# Fitting a nanobody to a bacterial DNA repair protein

The site on this bacterial DNA repair protein poses a mixed chemical problem. Its largely helical surface sets nonpolar side chains beside charged and polar ones, so a binder that covers the former also takes water away from the latter.

Target sequence: MTVEQRHNAAMEKFFAEHPHLLAEIQSVKPAVIEACGLTVSEYREQQRSVVFFEAARRQGLDVTELVIRLVATSPEQAQEWRLDHQRKLAEALGMDWDEYRTLNRIAD

Starting nanobody: EVQLVESGGGLVQPGRSLTLSCAASGFLLSMKHAGWYRQAPGKQRELVAAITDDSTYYADSVKGRFTISRDNAKNSIYLQMNSLRPEDTALYYCAAFDESKDRAYWGQGTQVTVSS

Predicted structure:
């Protein structure tokens, strides 16, 4: 699974387990949304992300960890995805992997 | 819509200090994993300082002179630049890592010029 596929699957599972949160997002009237300069689709997509991000924050997790907890099917897959995330973060920040790994105390 | 906004650049004399700031508009882009970069004319962009969860990183050329910090309440990062040298002259960018897409968003940059 790609990172986007994992994220999308996690959000689908999260809202399946919390249908009242999805209903709250959908209850905002289209006229109110459009008065703020957004389409209904834009608003609902943003609010799904907001609610999901807040759920991670309330649990003391970053978003990637919440995604892994929802979607990974084994401890081995979860660890593989954590390492993949860390490699991509090092790359995005322009850090050498060995330096990044040492600084953040990542084994192997 | 998410934007990164840098400020605080300018022209300063050698040995002086500047503070750069970078704020994310919108709450979907956290400054939890972010950094400062610079590019001088004719050179490659280089990482100056980065902040991750509880760790900071500095390029060797700025250690002891520059300090990165984060203000979670303002969703902002800062770069305190002390003892500025002419070789610090560059366009300074901030960037933040978007975990949902595994990529960085970049600011437009703010110019720092250190000259007599």
């Amino acid at each position: 699974m790609t990172v986007e596929q994992r994220h999308n699957a996690a959000m689908e599972k999260f809202f399946a387990e919390h249908p009242h949160l999805l209903a709250e997002i959908q209850s905002v009237k289209p006229a109110v949304i459009e008065a703020c300069g957004l389409t209904v689709s834009e608003y609902r997509e943003q609010q799904r992300s907001v609610v999901f991000f807040e759920a991670a924050r309330r649990q003391g997790l970053d978003v990637t960890e919440l995604v892994i907890r929802l979607v990974a099917t084994s401890p081995e897959q979860a660890q593989e995805w954590r390492l993949d995330h860390q490699r991509k973060l090092a790359e995005a920040l322009g850090m050498d992997w060995d330096e990044y790994r040492t600084l953040n105390r990542i084994a192997d | 819509e998410v934007q990164l906004v840098e400020s605080g650049g300018g022209l300063v004399q050698p040995g002086r200090s500047l503070t750069l700031s970078c704020a994310a508009s919108g709450f979907l882009l956290s400054m939890k994993h972010a950094g400062w970069y610079r590019q001088a004319p004719g050179k490659q962009r280089e990482l100056v300082a980065a902040i991750t969860d509880d760790s900071t990183y500095y390029a060797d050329s700025v250690k002891g002179r520059f300090t990165i910090s984060r203000d979670n309440a303002k969703n902002s990062i800062y770069l305190q630049m002390n003892s500025l040298r002419p070789e610090d002259t560059a366009l300074y960018y901030c960037a933040a890592f978007d975990e949902s897409k595994d990529r960085a968003y970049w600011g437009q940059g703010t110019q720092v010029t250190v000259s007599s």

All structures and outcomes here are computed from models of the binding interface, not measured. Numbering is sequential along each chain and follows no antibody scheme. Residues belong to the nanobody unless marked as the target's.

The nanobody meets the site with its three binding loops, CDR1, CDR2 and CDR3, and with framework residue Tyr37. Each mutant is compared with the parent sequence, meaning the best design so far.

## CDR2 and its neighboring loops

Q: What does p.Ser55Asn do in CDR2?

A: It is expected to enhance affinity. Serine only grazes target Leu103 and Asn104, whereas asparagine rests against the leucine and hydrogen-bonds to target Asn104. Its longer reach probably closes a gap. This mutant becomes the parent sequence.

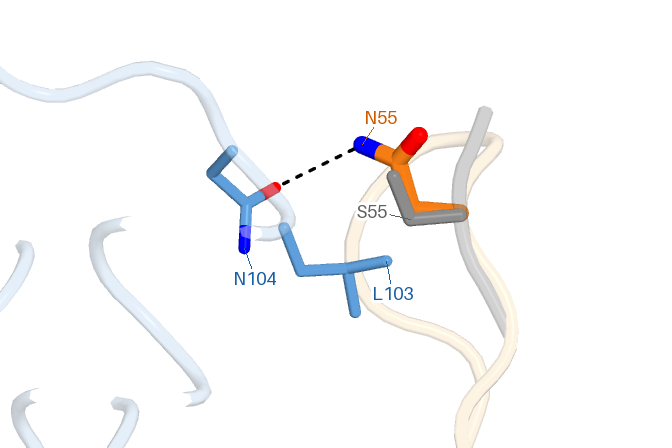
The p.Ser55Asn replacement beside target Leu103 and Asn104, with the old side chain gray, the new one orange and target residues blue. Each close-up shows one of several predicted models, with close polar atoms joined by dashes; the text follows the consensus of the predictions, so the two can differ.

Q: How does p.Lys32Tyr/p.Phe97Gln/p.Glu99Trp, in CDR1 and CDR3, fare?

A: It ranks far worse and is dropped. In the parent sequence, Lys32 forms a salt bridge with target Asp62, Phe97 lies along target His85, Lys88, Leu89 and Ala92, and Glu99 hydrogen-bonds to target Thr64. The mutant cannot be placed reliably, so its contacts are unknown and no single replacement can be blamed.

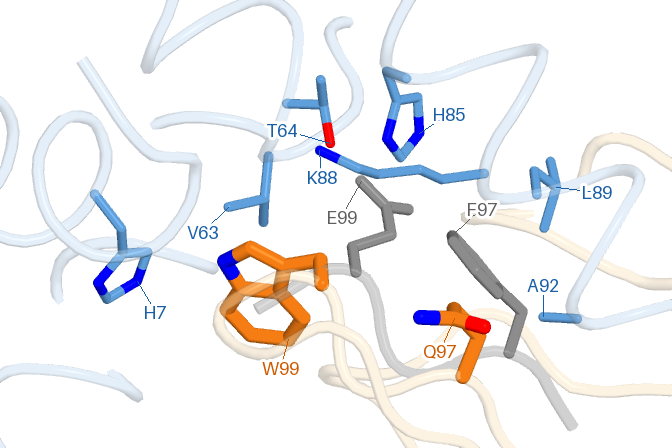
The p.Phe97Gln/p.Glu99Trp replacements near target Thr64, His85, Lys88 and Leu89.

Q: What follows from p.Ala34Val/p.Thr52Ile/p.Asp98Ser/p.Ser100Ala, spanning all three loops?

A: Binding is predicted to be far worse, and the parent sequence stays. Isoleucine lacks the hydroxyl of Thr52, which hydrogen-bonds to target Asn104. Ala34 originally skims target Leu93, Ser100 meets target His7, and Asp98 has no lasting partner. Without a dependable model of the new complex, the cause remains open.

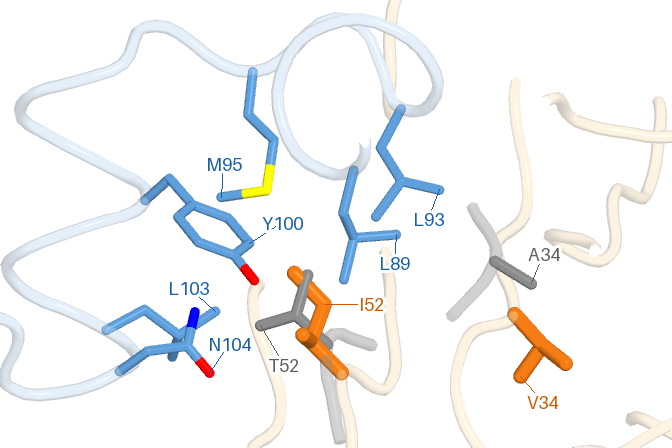
The p.Ala34Val/p.Thr52Ile replacements near target Leu93, Tyr100 and Asn104.

Q: What is the effect of p.Asn55Lys/p.Asp102Ala, in CDR2 and CDR3?

A: The pair is expected to enhance affinity greatly and is carried forward. Lys55 stays against target Leu103, though it loses the hydrogen bond and sits near positive target Arg105. Ala102 keeps contact with target Val3 and Lys88, giving up a salt bridge to that lysine but escaping the like charge of target Asp84. Relief of repulsion may outweigh the lost bonds, although this mutant does not separate the replacements.

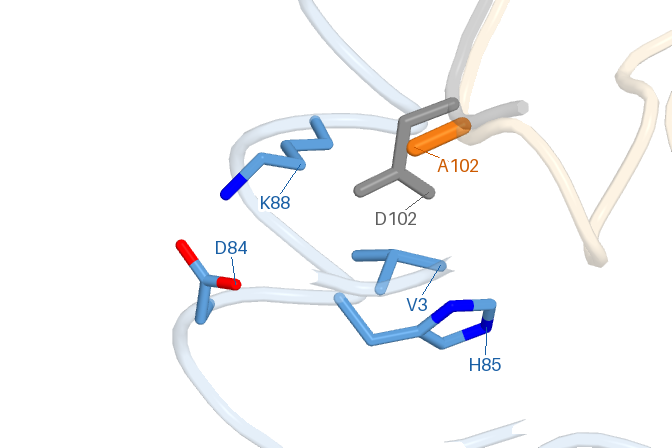
The p.Asp102Ala replacement among target Val3, Asp84, His85 and Lys88.

Q: How does p.Thr56Ile in CDR2 compare?

A: It ranks about the same and is not kept. Either side chain only brushes target Leu103, so the added hydrocarbon probably finds little to cover.

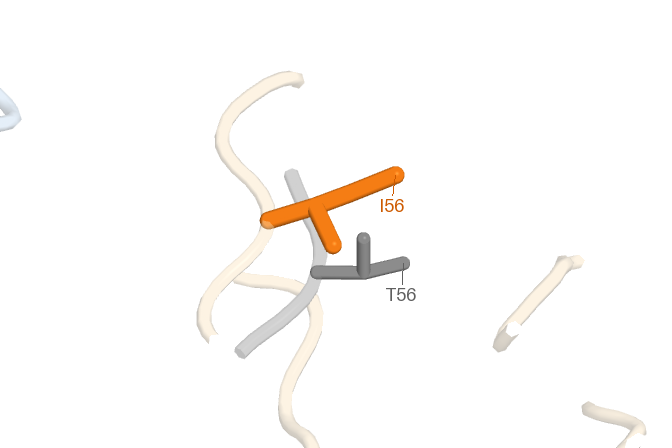
The p.Thr56Ile replacement, with no target residue near enough to draw.

## Around the helix bearing target Leu89

Q: What happens with p.Leu28Met/p.His33Ile in CDR1?

A: This mutant is predicted to bind far worse and is discarded. Leu28 nestles against target Ser49, Val50 and Phe53, while methionine finds no stable contact. His33 leans on target Leu89, which isoleucine hardly reaches. Thr52, Phe97 and Glu99 also lose contacts, suggesting a disturbance that spreads beyond CDR1.

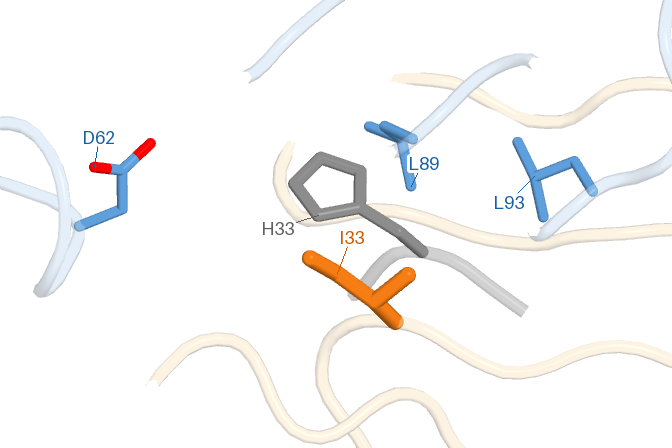
The p.His33Ile replacement with target Asp62, Leu89 and Leu93.

Q: Where does p.His33Val/p.Ala50Ser/p.Tyr57Asp/p.Glu99Ile, across all three loops, rank?

A: It ranks far worse and is set aside. The replacements remove His33 from target Leu89, Tyr57 from target Met95 and Glu99 from target Thr64, while Ala50 has little contact to lose. Aspartate beside a nonpolar methionine could be costly, but no trustworthy binding arrangement emerges to test that idea.

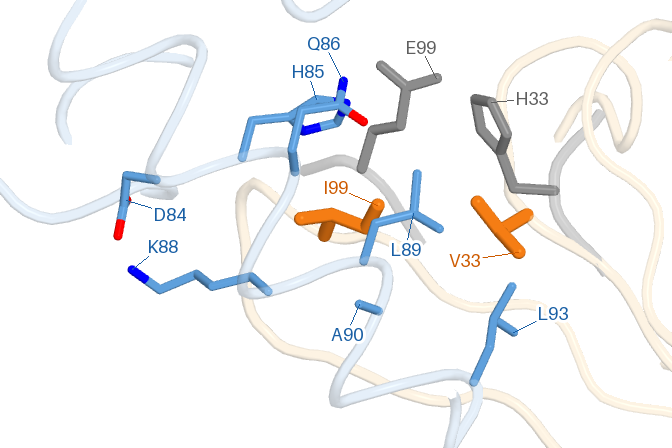
The p.His33Val/p.Glu99Ile replacements, with the mutant overlaid on the earlier design's pose, near target His85, Leu89 and Leu93.

Q: What does p.Phe97Tyr/p.Ser100Ala/p.Ala104Leu do in CDR3?

A: It is expected to help, and all three replacements enter the parent sequence. Tyr97 retains the ring's contacts with target Lys88, Leu89 and Ala92, though not with target His85. Position 100 still meets target His7, and position 104 target Ala92. Leucine may bury more surface, but the contacts do not clearly explain the gain.

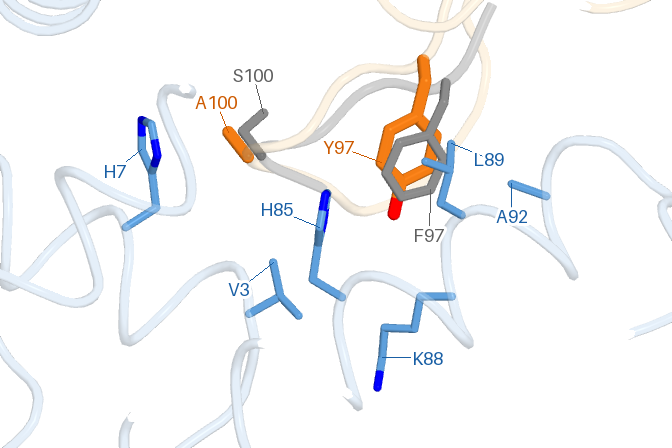
The p.Phe97Tyr/p.Ser100Ala replacements beside target His7, Lys88, Leu89 and Ala92.

## The CDR2 edge

Q: What comes of p.Lys55Asn in this background?

A: Predicted affinity is essentially unchanged, so Lys55 stays. Asparagine regains the hydrogen bond to target Asn104, and both residues touch target Leu103. The tie suggests that the earlier large gain comes mainly from p.Asp102Ala.

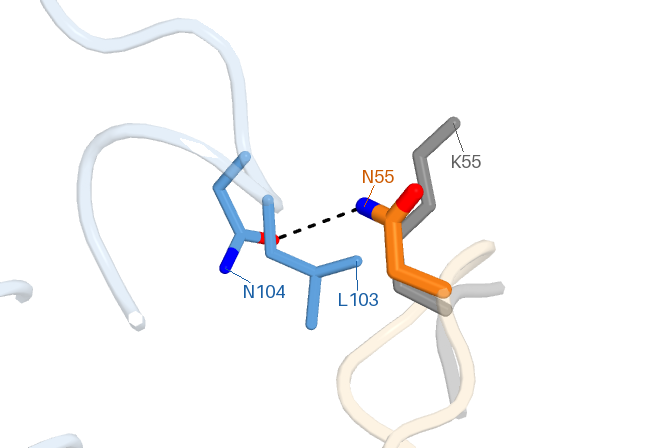
The p.Lys55Asn replacement next to target Leu103 and Asn104.

Q: And what of the charge reversal p.Lys55Glu?

A: It ranks level with the parent sequence and is not adopted. Glutamate remains against target Leu103 and adds a salt bridge to target Arg105. The cost of shedding water may cancel that attraction, as may a renewed approach of Asp53 to target Asp62.

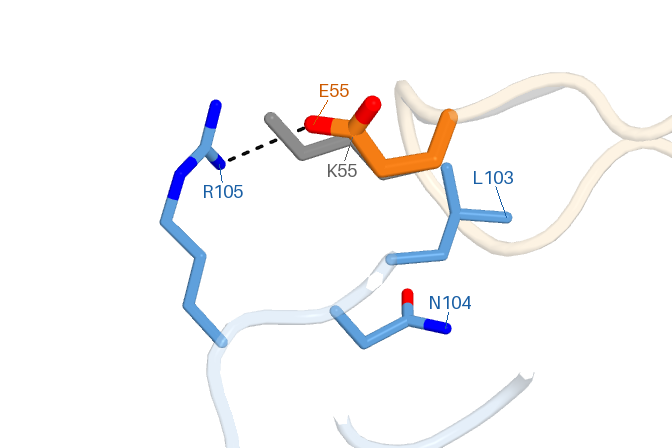
The p.Lys55Glu replacement with target Leu103, Asn104 and Arg105.

## The CDR1 flank and the central patches

Q: How does p.Leu28Asn/p.Lys55Gln/p.Glu99Arg/p.Ala100Val, involving every loop, perform?

A: It is expected to reduce affinity and is dropped. Asn28 gives up leucine's contacts with target Gln46, Ser49 and Val50, while Gln55 still touches target Leu103. Arg99 trades hydrogen bonding with target Thr64 for a salt bridge to target Asp62, and Val100 gains a backbone hydrogen bond to target Glu4. The losses apparently outweigh these new polar links.

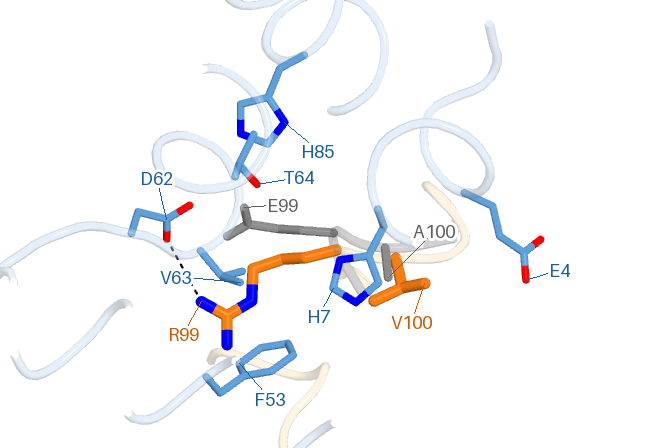
The p.Glu99Arg/p.Ala100Val replacements near target Glu4, His7, Asp62 and Thr64.

Q: What does p.Leu29Arg change in CDR1?

A: It is expected neither to help nor to hurt, and Leu29 stays. In this background neither side chain holds a steady target contact, which probably explains the tolerance.

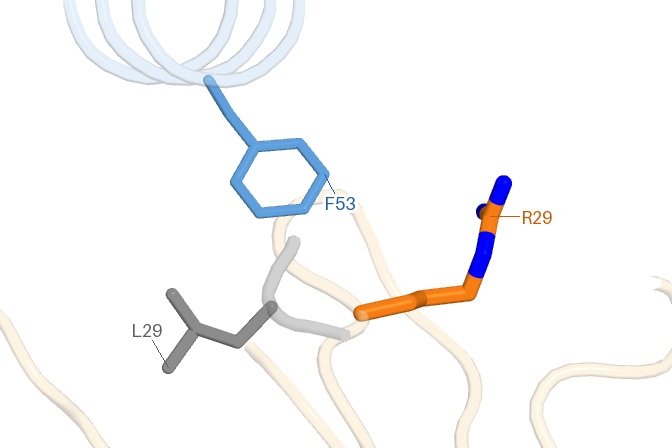
The p.Leu29Arg replacement and target Phe53.

Q: What results from p.Leu28Val/p.Tyr97Gly/p.Glu99Asp/p.Leu104Phe in CDR1 and CDR3?

A: The set is expected to hurt severely and is discarded. Glycine removes the ring lying along target Lys88, Leu89 and Ala92. Valine and aspartate shorten side chains that reach target Val50 and Thr64, respectively, and phenylalanine adds bulk by target Ala92. Any of these could matter, but the modelled complex is too uncertain to tell.

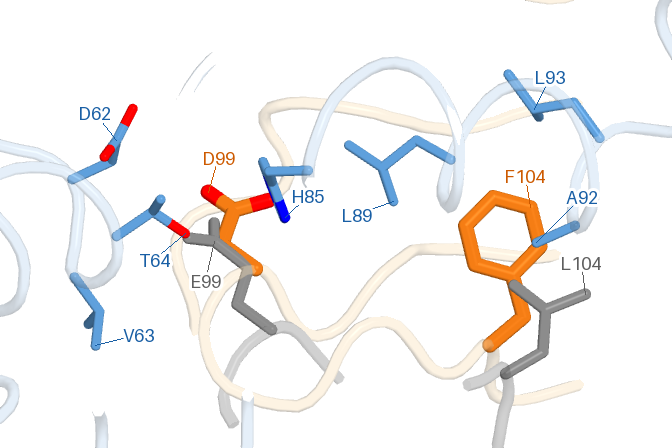
The p.Glu99Asp/p.Leu104Phe replacements near target Thr64, His85, Ala92 and Leu93.

Q: How does p.Thr52Leu in CDR2 fare?

A: It is predicted to bind about as well, and Thr52 remains. Leucine keeps contact with target Tyr100 and extends to target Leu89, Leu93 and Met95. That nonpolar patch suits it chemically, so the contacts leave the lack of improvement unexplained.

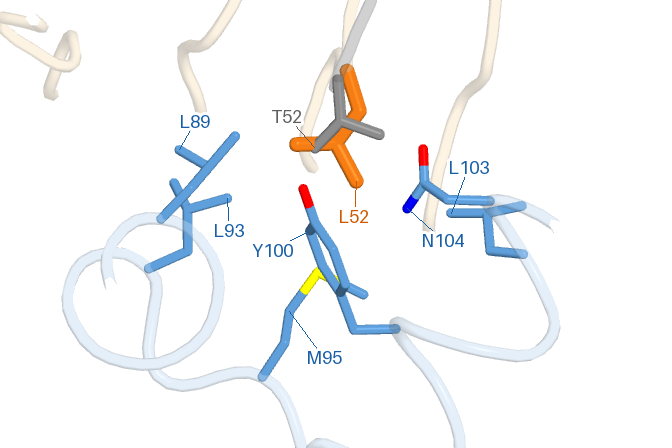
The p.Thr52Leu replacement among target Leu89, Leu93, Met95 and Tyr100.

Q: What is the effect of p.Ser30Arg in CDR1?

A: The ranking hardly moves, and the replacement is not kept. Neither serine nor arginine engages the target consistently, so the new charge presumably stays in water.

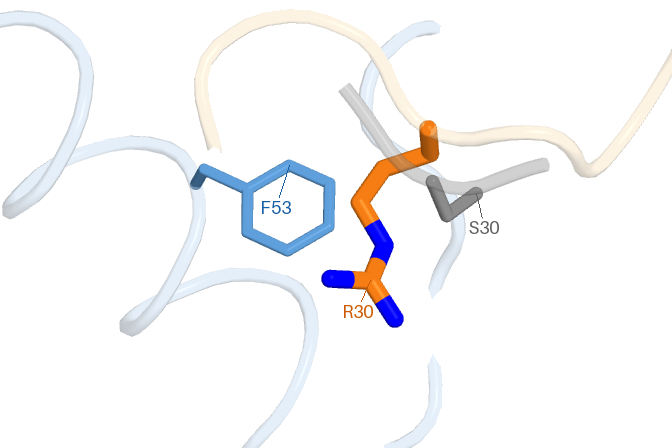
The p.Ser30Arg replacement and target Phe53.

Q: Where does p.Leu28His/p.Leu29Val/p.Thr56Leu/p.Ala102Tyr, spread over the three loops, rank?

A: It ranks worse, leaving the parent sequence in place. His28 touches target Phe53 instead of target Gln46, Ser49 and Val50. Positions 29 and 56 still make little or no contact. Tyr102 meets target Val3 as alanine does, but nearby Ala100 loses target His7. Altered CDR1 packing or extra CDR3 bulk could be responsible.

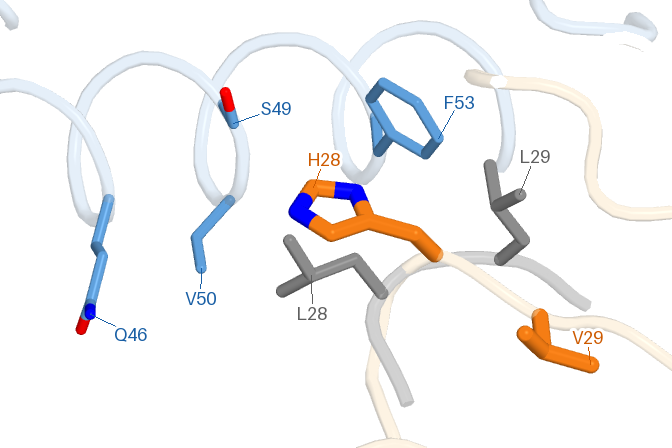
The p.Leu28His/p.Leu29Val replacements by target Gln46, Ser49, Val50 and Phe53.

## Across the whole binding face

Q: What happens with p.Lys55Asn/p.Thr56Ile/p.Tyr57Trp/p.Glu99Val in CDR2 and CDR3?

A: This mutant is predicted to bind better and becomes the parent sequence. Asn55 hydrogen-bonds to target Asn104, Ile56 remains peripheral, and Trp57 covers target Leu103 as well as target Met95. Val99 gives up hydrogen bonding to target Thr64, removes a like charge near target Asp62, and settles against target Phe53 and Val63. The first two replacements are each neutral alone, so nonpolar packing at 57, 99 or both is the likelier cause.

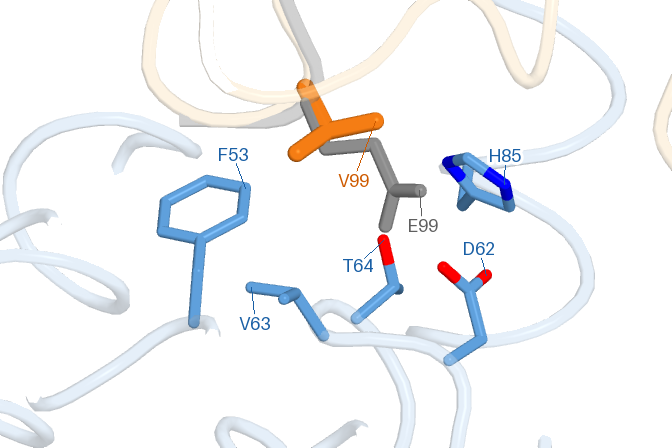
The p.Glu99Val replacement among target Phe53, Asp62, Val63 and Thr64.

Q: What does p.Phe27Trp/p.Asn55Val/p.Tyr97Trp, one replacement per loop, do?

A: It is expected to reduce affinity sharply and is dropped. Trp27 loses phenylalanine's hold on target Gln46 and Val50 and merely grazes target Phe53. Val55 touches target Leu103 and Asn104 without the hydrogen bond. Trp97 keeps tyrosine's partners, though its larger ring may fit them less well. These effects cannot be separated.

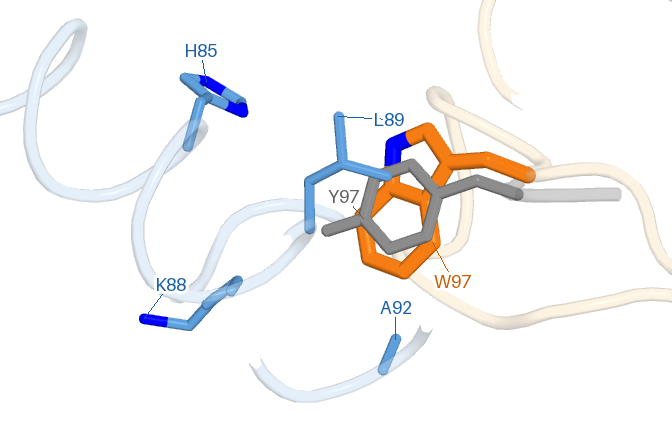
The p.Tyr97Trp replacement beside target His85, Lys88, Leu89 and Ala92.

## The assembled interface

The best design carries p.Ser55Asn/p.Thr56Ile/p.Tyr57Trp/p.Phe97Tyr/p.Glu99Val/p.Ser100Ala/p.Asp102Ala/p.Ala104Leu. It ranks far better than the start, and its interface is predicted with confidence.

Final nanobody: EVQLVESGGGLVQPGRSLTLSCAASGFLLSMKHAGWYRQAPGKQRELVAAITDDNIWYADSVKGRFTISRDNAKNSIYLQMNSLRPEDTALYYCAAYDVAKARLYWGQGTQVTVSS

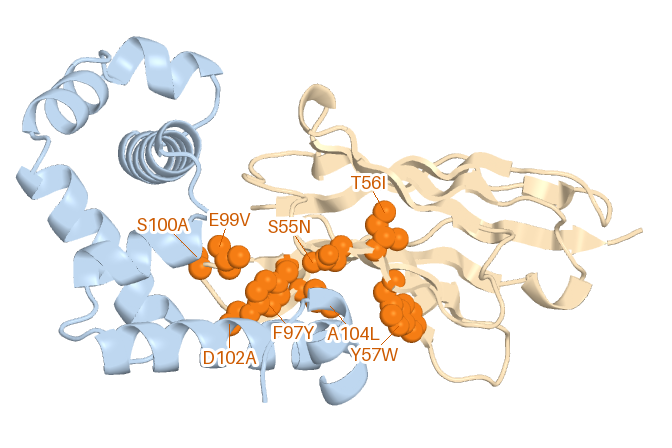
The final complex, with the target pale blue, the nanobody pale orange and side chains that differ from the start as orange spheres.

The predictions favor a mostly nonpolar face with a few well-placed hydrogen bonds. At its center, His33, Tyr37, Tyr97 and Leu104 cover the target helix from Lys88 to Leu93, with phenylalanine or tyrosine suitable at 97. In CDR2, aromatic Trp57 covers target Met95 and Leu103. Thr52 and Asn55 hydrogen-bond to target Asn104, although leucine at 52 and either charge at 55 are tolerated.

Elsewhere in CDR3, the favored designs carry small, uncharged side chains: Val99 by target Phe53 and Val63, Ala100 by target His7, and Ala102 by target Val3. CDR1 supplies nonpolar cover around target Val50 through Phe27 and a leucine, which is Leu28 in earlier designs and Leu29 in the final one.

The predictions argue against an acidic residue at 102, near target Asp84. They also suggest caution in replacing Phe27, Leu28 or His33, or in removing or greatly enlarging the ring at 97, though that evidence comes only from combined replacements. An added salt bridge or a wider contact patch is not enough by itself to improve predicted binding.